The target is a DUF4180 domain-containing protein from Bacillota, and the sequence used here may be a single domain of it.

Target sequence: MEIRVDQRNDSKVAVVVSEDMVIQNVQDALDLMVSVQYNEGCDKIILKKEQIVDDFFELKTKLAGEILQKYTNYQVKLAIVGEFGSYNSKSLHDFII

The site is mostly helical, running from V26 to N39 with additions from V53 to D55, K70 and Y74. Beside it lie M1 and a loop spanning E19 to N25.

The binder is an antibody Fv with these starting sequences: VH: QVQLQESGPGLVKPSETLSLTCTVSGFSAPAAPVHWVRQAPGKGLEWLGVIVGNIYENYNTPFTSRLTISVDTSKNQFSLKLSSVTAADTAVYYCARISFAGDVHWGQGTLVTVSS VL: EIVLTQSPDFQSVTPKEKVTITCRASQSVRSGLHWYQQKPDQSPKLLIKHASKLVSGIPSRFSGSGSGTDFTLTINSLEAEDAATYYCQQSYSSLYTFGQGTKLEIK

In silico complex, binder last:
Amino acid sequence: MEIRVDQRNDSKVAVVVSEDMVIQNVQDALDLMVSVQYNEGCDKIILKKEQIVDDFFELKTKLAGEILQKYTNYQVKLAIVGEFGSYNSKSLHDFII
Amino acid sequence: QVQLQESGPGLVKPSETLSLTCTVSGFSAPAAPVHWVRQAPGKGLEWLGVIVGNIYENYNTPFTSRLTISVDTSKNQFSLKLSSVTAADTAVYYCARISFAGDVHWGQGTLVTVSS
Amino acid sequence: EIVLTQSPDFQSVTPKEKVTITCRASQSVRSGLHWYQQKPDQSPKLLIKHASKLVSGIPSRFSGSGSGTDFTLTINSLEAEDAATYYCQQSYSSLYTFGQGTKLEIK
């Protein structure tokens, strides 16, 4: 896993580069958040939809709510972008809190 | 280079609290999620729990009432406390940084014997 | 709790033979399954992550396959140093679990 920091104006964004699944559960999500904050000094993270387990997007699992509550508590923003062209810009807005 | 080293007493009396320390180098303790795993002599690996920074802990179900995992950021150390021990808690105890999107590093392990 | 059941529990093997170890999960873990090697008096060593990805520095004779509930670790052309206990472990759940282990001995 590689973290690319992309800075625009006064905003630092951590772009996660990985061919592997990055988030399968709440523990992975918190590991990522802590690693990005301590190693890169970023509070904004971009993930691809394929880097997160499908359970995140299923309401009955409550995984998304659990993860996003923690990210909100620590003032870290998460954007998830789709690999399907029609959803790229919409995906960024769906998960910014 | 990431390194983890367990330390603590090798002998603990039944009903007392087993207390171990894991010292981490190559990372700041708040940034290093740490897992604890044990292995009874001649037996398999048993996951005990994890601490992520100072913000999240999760414990294996049988241990939720007896086990505490904590971090001391000023000493770059993690701690494990297991209360009310019996002979069944005799094992080698490992601390490990486990990230399958990143790196996996295990400590050398420390044997703790529970005996009168 | 996700239970991982390995097969076989024990196998005595001849050098240069192909060895196959299986791991079955009680429910889908997708690709969140990993393989460790543990030699006596040593810490576990990660061999394969995410079912099939060889860890840097691990010999190419080790390979992994599978997804969902059925996983396989393969050792092509076994070497004497491969005598060890092998564990599968899942990270799909926030409650990690290990298989019971498979001990390989050299004949």
């Amino acid at each position: 896993m590689e973290i690319r920091v992309d800075q625009r104006n006064d905003s630092k964004v951590a772009v996660v580069v990985s061919e592997d699944m990055v988030i399968q559960n709440v523990q992975d999500a918190l590991d990522l958040m802590v690693s990005v904050q301590y190693n890169e000094g970023c509070d904004k993270i971009i993930l691809k939809k394929e880097q997160i387990v499908d359970d995140f997007f299923e309401l009955k699992t409550k995984l998304a709510g659990e993860i996003l509550q923690k990210y909100t508590n620590y003032q870290v923003k998460l954007a998830i972008v789709g690999e399907f062209g029609s959803y790229n810009s919409k995906s960024l807005h769906d998960f910014i809190i | 280079q990431v390194q983890l080293q367990e330390s603590g007493p090798g002998l603990v009396k039944p009903s007392e609290t087993l207390s171990l320390t894991c010292t981490v180098s190559g990372f700041s303790a708040p940034a290093a999620p740490v897992h604890w795993v044990r292995q009874a002599p001649g037996k398999g690996l048993e996951w005990l729990g994890v601490i992520v920074g100072n913000i999240y802990e999760n414990y294996n179900t049988p241990f939720t009432s007896r086990l505490t995992i904590s971090v001391d950021t000023s000493k770059n150390q993690f701690s494990l406390k297991l209360s009310s021990v019996t002979a069944a808690d005799t094992a080698v105890y490992y601390c490990a940084r486990i990230s399958f999107a990143g790196d996996v590093h295990w400590g050398q392990g420390t044997l703790v014997t529970v005996s009168s | 709790e996700i239970v991982l059941t390995q097969s076989p529990d024990f196998q005595s093997v001849t050098p240069k033979e192909k060895v196959t170890i299986t791991c079955r999960a009680s429910q889908s873990v997708r690709s969140g399954l990993h393989w460790y090697q543990q030699k006596p008096d040593q810490s576990p060593k990660l061999l394969i992550k995410h079912a099939s990805k060889l860890v840097s520095g691990i010999p190419s004779r080790f390979s992994g396959s599978g997804s969902g509930t059925d996983f396989t670790l393969t050792i092509n052309s076994l070497e004497a140093e491969d005598a060890a206990t092998y564990y599968c472990q899942q990270s799909y759940s926030s409650l990690y679990t290990f298989g019971q282990g498979t001990k390989l001995e050299i004949k």

Binder residues carry HC or LC for the heavy or light chain, and residues without a prefix belong to the target. Numbering is sequential along each chain. Each design is compared with the template, the best design so far, which changes only where stated. All structures and binding effects described here come from computation, and none has been measured.

In the starting template, HC A31 in CDR-H1 rests against Y38, and HC N58 in CDR-H2 hydrogen-bonds to Q27. Does HC A31V/N58T improve binding to the target?

Prediction: No, a large regression. The model cannot place this design reliably, so there are no new contacts to interpret, and the loss cannot be assigned to either mutation.

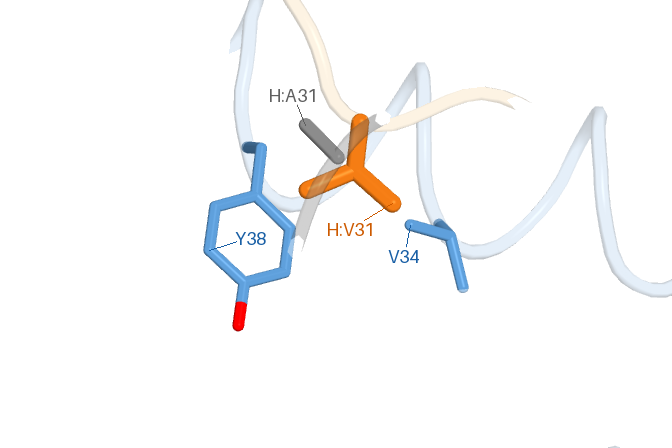
HC A31V laid onto the template's pose near V34 and Y38, with the old side chain gray, the new one orange and target residues blue. Dashes in these pictures mark polar contacts in a single prediction; the description keeps to bonds found in a majority of the models.

LC G32 in CDR-L1 grazes Q24, and the framework residue LC K49 grazes D20. What does LC G32Q/K49M do to the strength of the complex?

Prediction: It weakens it. LC Q32 packs against Q24 and hydrogen-bonds to it, LC M49 makes no lasting contact, and HC V52 reaches V34. These added contacts do not explain the decline.

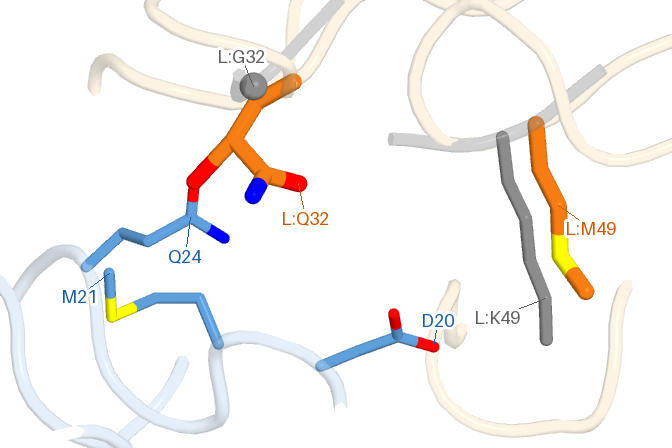
LC G32Q/K49M with D20, M21 and Q24.

HC V52 in CDR-H2 sits against the target's L30. May I ask whether HC V52Q is bad news for binding?

Prediction: Neither good nor bad. The glutamine touches V34 and bonds to the backbone of D31, while HC F100 gains contacts with M1, V22 and D31. Hydrogen bonds to Q27 and M1 and a salt bridge to D20 disappear, so gains and losses may cancel.

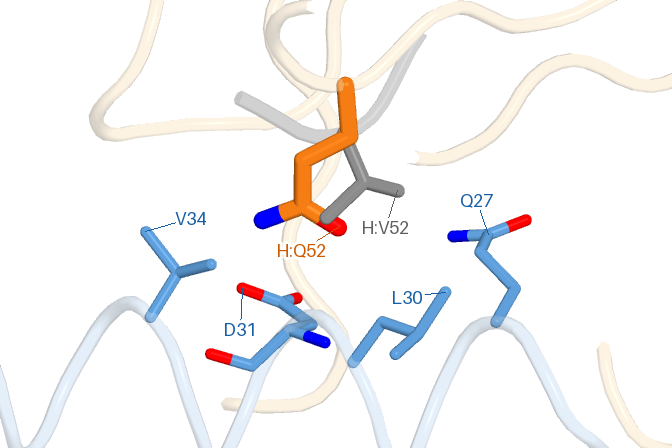
HC V52Q with the target's Q27, L30, D31 and V34.

HC P30 and HC A31 both lean on Y38. Is HC P30I/A31V an improvement?

Prediction: No, binding is neither better nor worse. Both new side chains meet Y38, and HC V31 also reaches V34. Backbone hydrogen bonds from HC A101 to M1 and LC S94 to Q27 are lost, perhaps offsetting the extra packing.

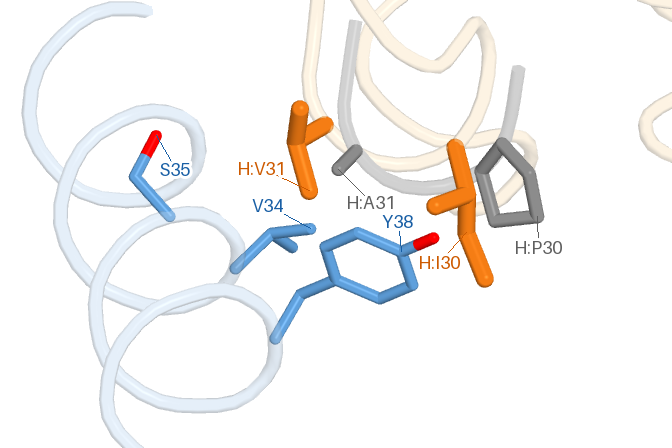
HC P30I/A31V with V34, S35 and Y38.

In CDR-L3, LC S91 bonds through its backbone to N25, which LC S93 only brushes. How does LC S91G/S93E affect the strength of the complex?

Prediction: Nothing notable changes. The backbone of LC G91 bonds to Q24 instead, and LC E93 remains at the fringe of N25. Neither serine side chain seems essential.

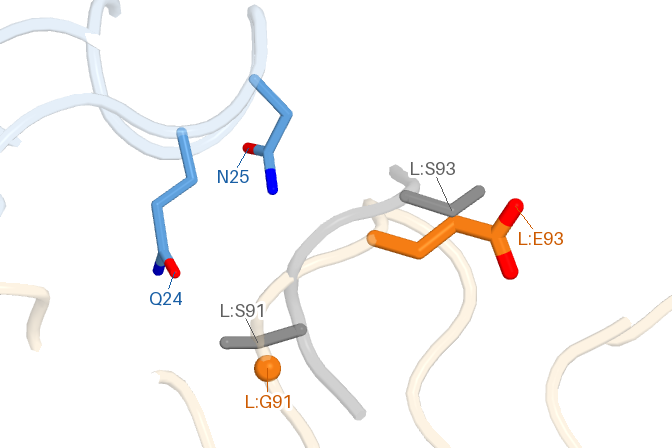
LC S91G/S93E with Q24 and N25.

HC P33 in CDR-H1 lies against D31, while LC S94 touches Q27 and bonds to it through its backbone. Is HC P33K/LC S94R bad news for binding?

Prediction: Yes, very bad news. No dependable bound structure emerges. Long, charged side chains may not fit where compact ones sat against the helix, though either mutation could be responsible.

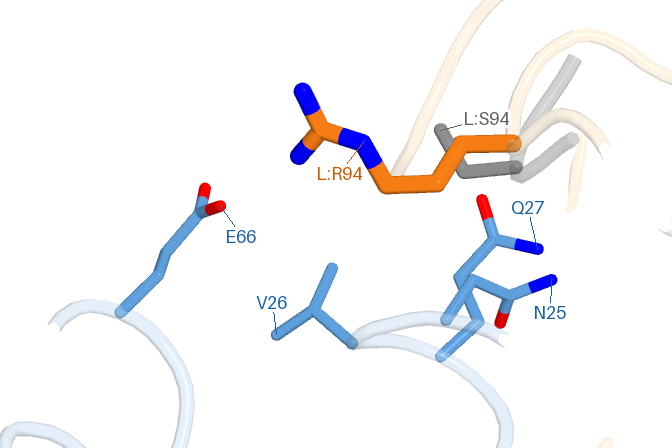
LC S94R laid onto the template's pose near N25, V26, Q27 and E66.

LC R30 in CDR-L1 contacts V53 and forms a salt bridge with D55. Does LC R30F improve binding?

Prediction: No, it stays about level. The phenylalanine has no stable contact with the target, while HC S99 gains a hydrogen bond to D31. The salt bridge appears dispensable, as pairings that compete with water often are.

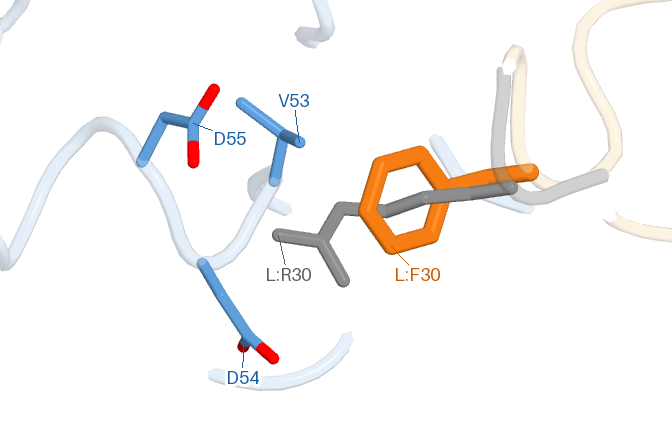
LC R30F with V53, D54 and D55.

HC P30 packs against the aromatic side chain of Y38. What does HC P30L do to the strength of the complex?

Prediction: It strengthens it, and this design becomes the template. Leucine keeps the Y38 contact, and HC V52 now also meets V34. A more adaptable side chain may cover the tyrosine better, or removing proline's backbone constraint may let CDR-H1 settle.

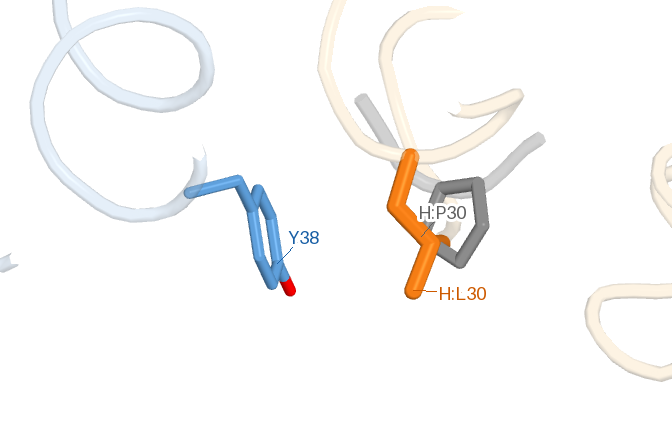
HC P30L with Y38.

HC L30 now rests on Y38. Would HC L30V be bad news for binding?

Prediction: Neither good nor bad, so leucine stays. Valine also reaches Y38, although LC Y92 loses a backbone hydrogen bond to N25. The position apparently does not require leucine's exact shape.

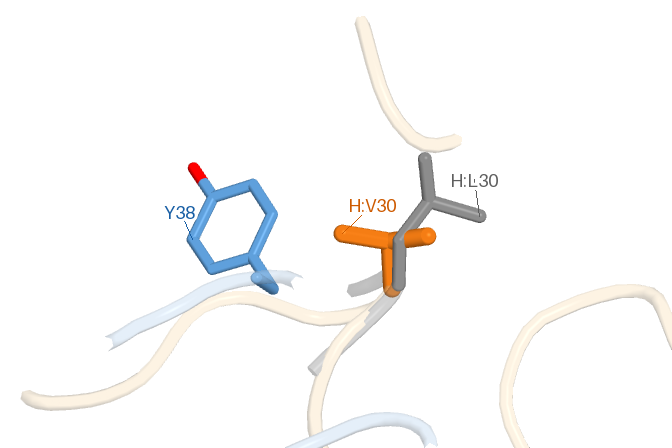
HC L30V with Y38.

HC V52 covers the target's L30 and V34. Does HC V52P represent an improvement in binding?

Prediction: No, a regression. Proline contacts D31 instead, and LC S94 stops packing against Q27. New hydrogen bonds to S35 and N25 form elsewhere, but they probably cannot repay the loss of cover on two hydrophobic side chains.

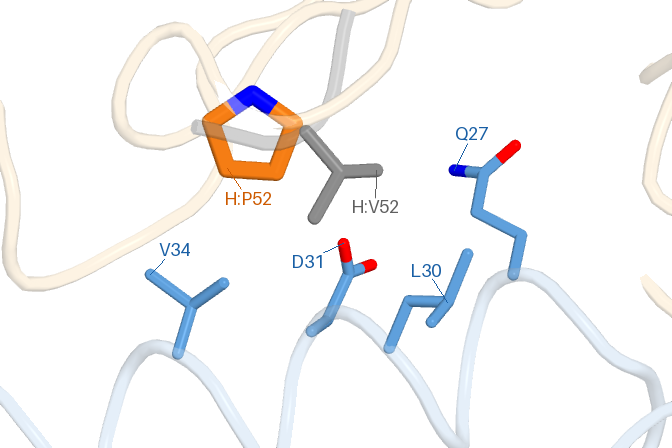
HC V52P with the target's Q27, L30, D31 and V34.

The template keeps HC V52 on that hydrophobic pair, with LC G32 just reaching Q24. What does HC V52D/LC G32A do to the complex?

Prediction: It weakens it greatly, leaving no trustworthy pose. A carboxylate beside hydrophobic residues and the acidic D31 is a plausible cause, but the LC mutation may contribute.

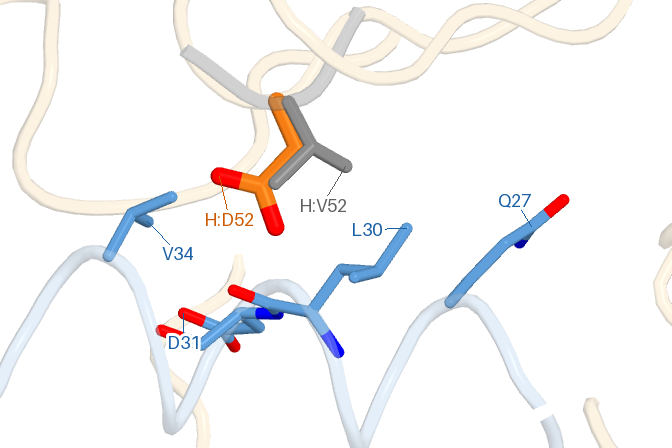
HC V52D laid onto the template's pose near the target's Q27, L30, D31 and V34.

HC A31 shares Y38 with HC L30. May I ask whether HC A31V alone is bad news for binding?

Prediction: Yes, it is. Valine still touches Y38, but HC V52 loses V34 and LC Y92 loses its backbone bond to N25. The branched side chain may shift the fit. Its cost could have been masked, or absent, in the earlier neutral pairing with HC P30I.

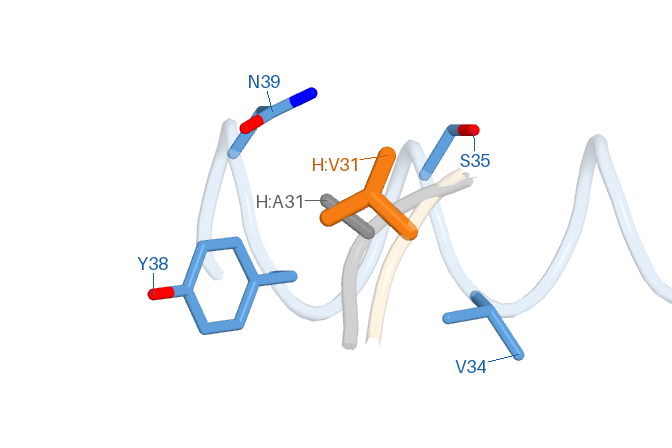
HC A31V with V34, S35, Y38 and N39.

In this template, HC I55 in CDR-H2 contacts V34 and Y74, and HC N58 only skims Q27. Does HC I55L/N58L improve binding?

Prediction: No, a regression. HC L55 keeps Y74 but loses V34, HC L58 has no steady partner, and LC S94 loses its packing on Q27. Poorer packing along the helix may outweigh a new bond from HC S99 to D31, though neither mutation is tested alone.

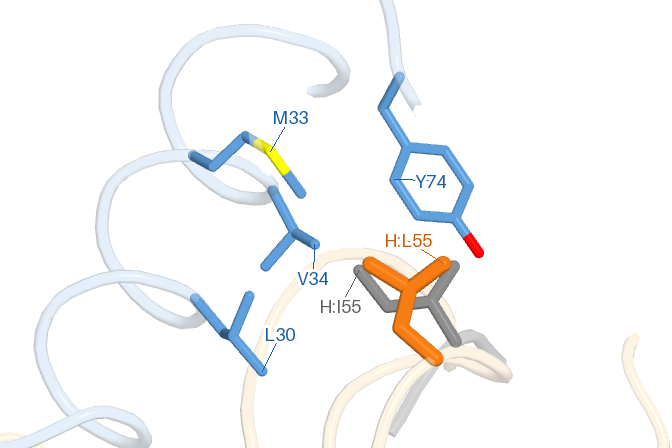
HC I55L with the target's L30, M33, V34 and Y74.

In CDR-H3, HC F100 brushes D20, while HC A101 touches M1 and V22 and shares a backbone-to-backbone hydrogen bond with M1. What does HC F100N/A101S do to the strength of the complex?

Prediction: It strengthens it, and both mutations enter the template. HC N100 hydrogen-bonds to the backbones of V22 and D28, packs against D31 and bonds to it through its own backbone. HC S101 keeps both contacts with M1. An amide that can donate and accept hydrogen bonds likely suits this polar spot, although this design cannot divide the credit.

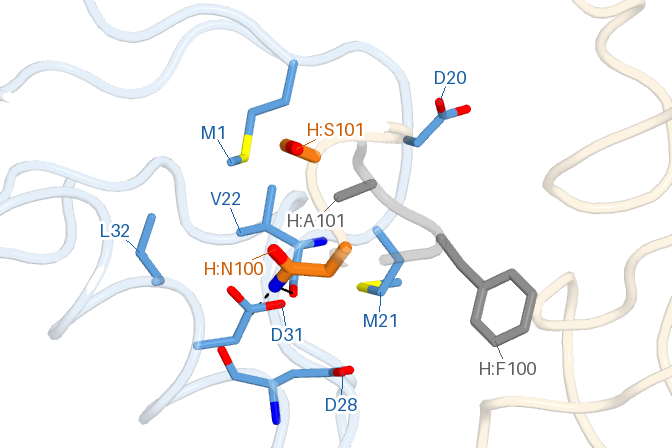
HC F100N/A101S with M1, D20, V22, D28 and D31.

HC I98 in CDR-H3 lightly touches D31, and LC Y96 in CDR-L3 lightly touches Q27. Is HC I98Y/LC Y96P bad news for binding?

Prediction: Yes, the loss is large, and the model finds no convincing placement. Such faint original contacts do not explain it. One or both residues may support the shape of the loops where the two chains meet.

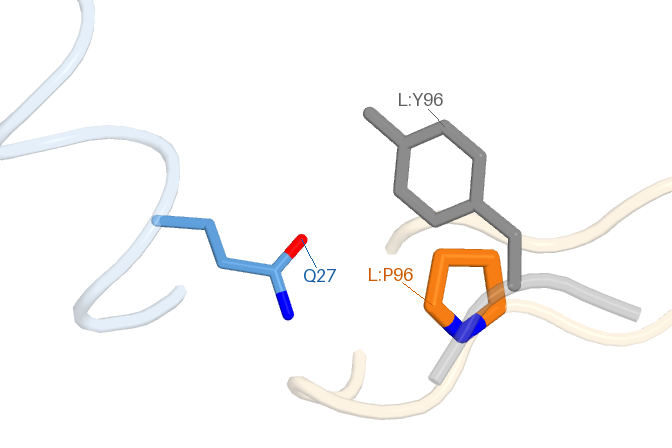
LC Y96P with Q27.

HC L30 lies on Y38, and HC S101 holds M1 through packing and a backbone bond. Is HC L30R/S101A an improvement?

Prediction: Yes, and it becomes the template. HC R30 packs against Y38, while HC A101 contacts D31 in place of M1. HC S99 gains a hydrogen bond to D31, and HC N100 gains one to the backbone of M21. Arginine's long chain and flat, charged tip can suit an aromatic ring, but the gain could also come from the adjusted CDR-H3.

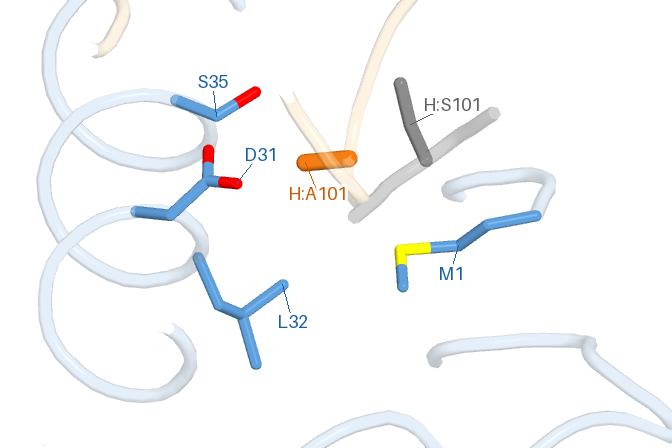
HC S101A with M1, D31, L32 and S35.

HC R30 meets Y38, and LC S94 rests against N25 and Q27. What does HC R30P/LC S94H do to the strength of the complex?

Prediction: It weakens it. Both positions keep their partners, and LC H94 adds a backbone bond to Q27, but HC V50 loses Q27 and HC I55 loses the target's L30. A penalty for proline would fit the earlier HC P30L result, though histidine may share the blame.

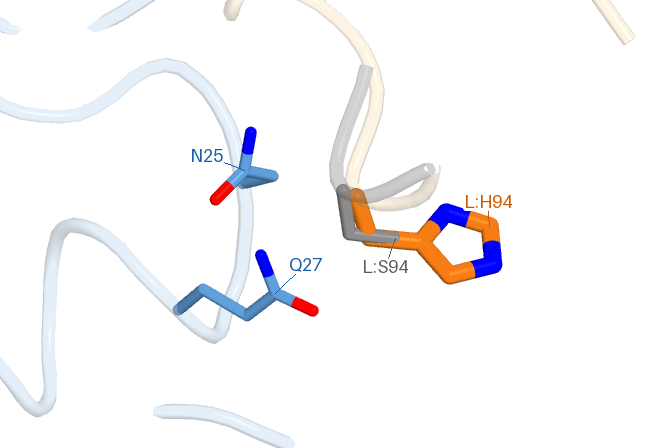
LC S94H with N25 and Q27.

HC N100 bonds to the backbones of M21 and V22 and, through its own backbone, to D31. Would HC N100F be bad news for binding?

Prediction: Yes, bad news. Phenylalanine touches M1, V22, D31 and L32 and keeps the backbone bond to D31, but the bonds to M21 and V22 vanish, as does that from HC S99 to D31. This single mutation suggests that polar pairing is worth more here than broad hydrophobic contact.

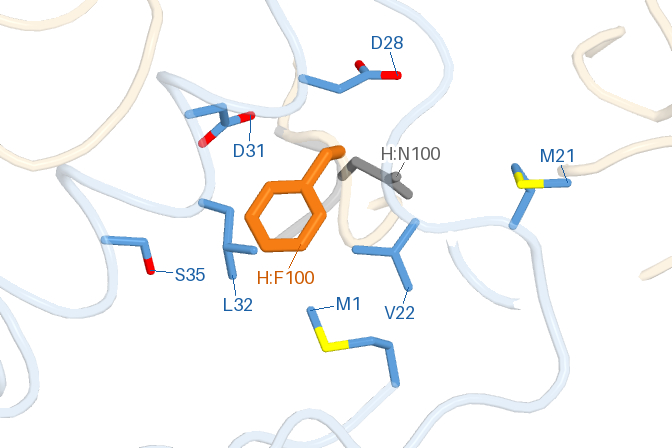
HC N100F with M1, M21, V22, D31 and L32.

The best design overall is the template produced by HC L30R/S101A. Because HC position 101 returns to alanine, it differs from the start only by HC P30R/F100N. It is predicted to bind far better than the start, and its interface is modelled with confidence.

Final sequences: VH: QVQLQESGPGLVKPSETLSLTCTVSGFSARAAPVHWVRQAPGKGLEWLGVIVGNIYENYNTPFTSRLTISVDTSKNQFSLKLSSVTAADTAVYYCARISNAGDVHWGQGTLVTVSS VL: EIVLTQSPDFQSVTPKEKVTITCRASQSVRSGLHWYQQKPDQSPKLLIKHASKLVSGIPSRFSGSGSGTDFTLTINSLEAEDAATYYCQQSYSSLYTFGQGTKLEIK

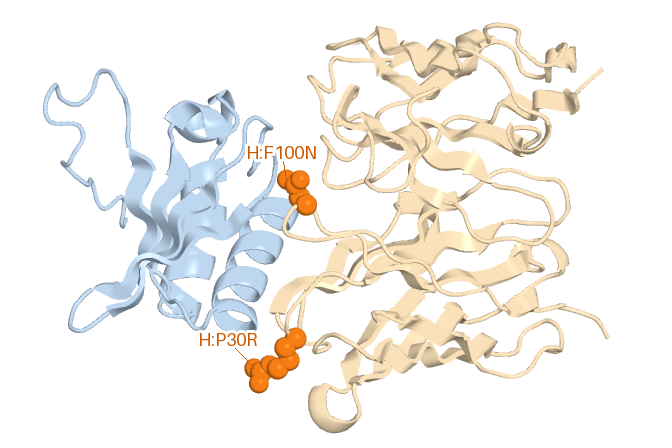
The whole final complex, with the target pale blue, the binder pale orange and the side chains of HC P30R/F100N as orange spheres.

The predictions favor a binder that covers the hydrophobic face of the helix and offers hydrogen bonds around D31 and the neighboring loop. At HC position 100 they prefer asparagine to phenylalanine, with HC S99 and HC A101 also engaging D31. Against Y38, leucine at HC position 30 outperforms proline, valine roughly matches leucine, and arginine appears in the best design, although its own contribution is not isolated. Small alanine is the safer neighbor at HC position 31.

In CDR-H2, the favored design keeps nonpolar HC V52, HC I55 and aromatic HC Y56 over the target's V26, L30, V34 and Y74, with glutamine tolerated at HC position 52. LC H50 and LC K53 meet the acidic E19 and D20 patch, while LC S91, LC Y92 and LC S94 line Q24, N25 and Q27. The salt bridge to D55 appears optional.

The predictions argue against proline at HC position 30 or 52. They also disfavor the pairs HC A31V/N58T, HC V52D/LC G32A, HC P33K/LC S94R and HC I98Y/LC Y96P strongly, and HC I55L/N58L and LC G32Q/K49M less so. On this surface, added bulk or extra contacts alone are a poor guide to predicted binding.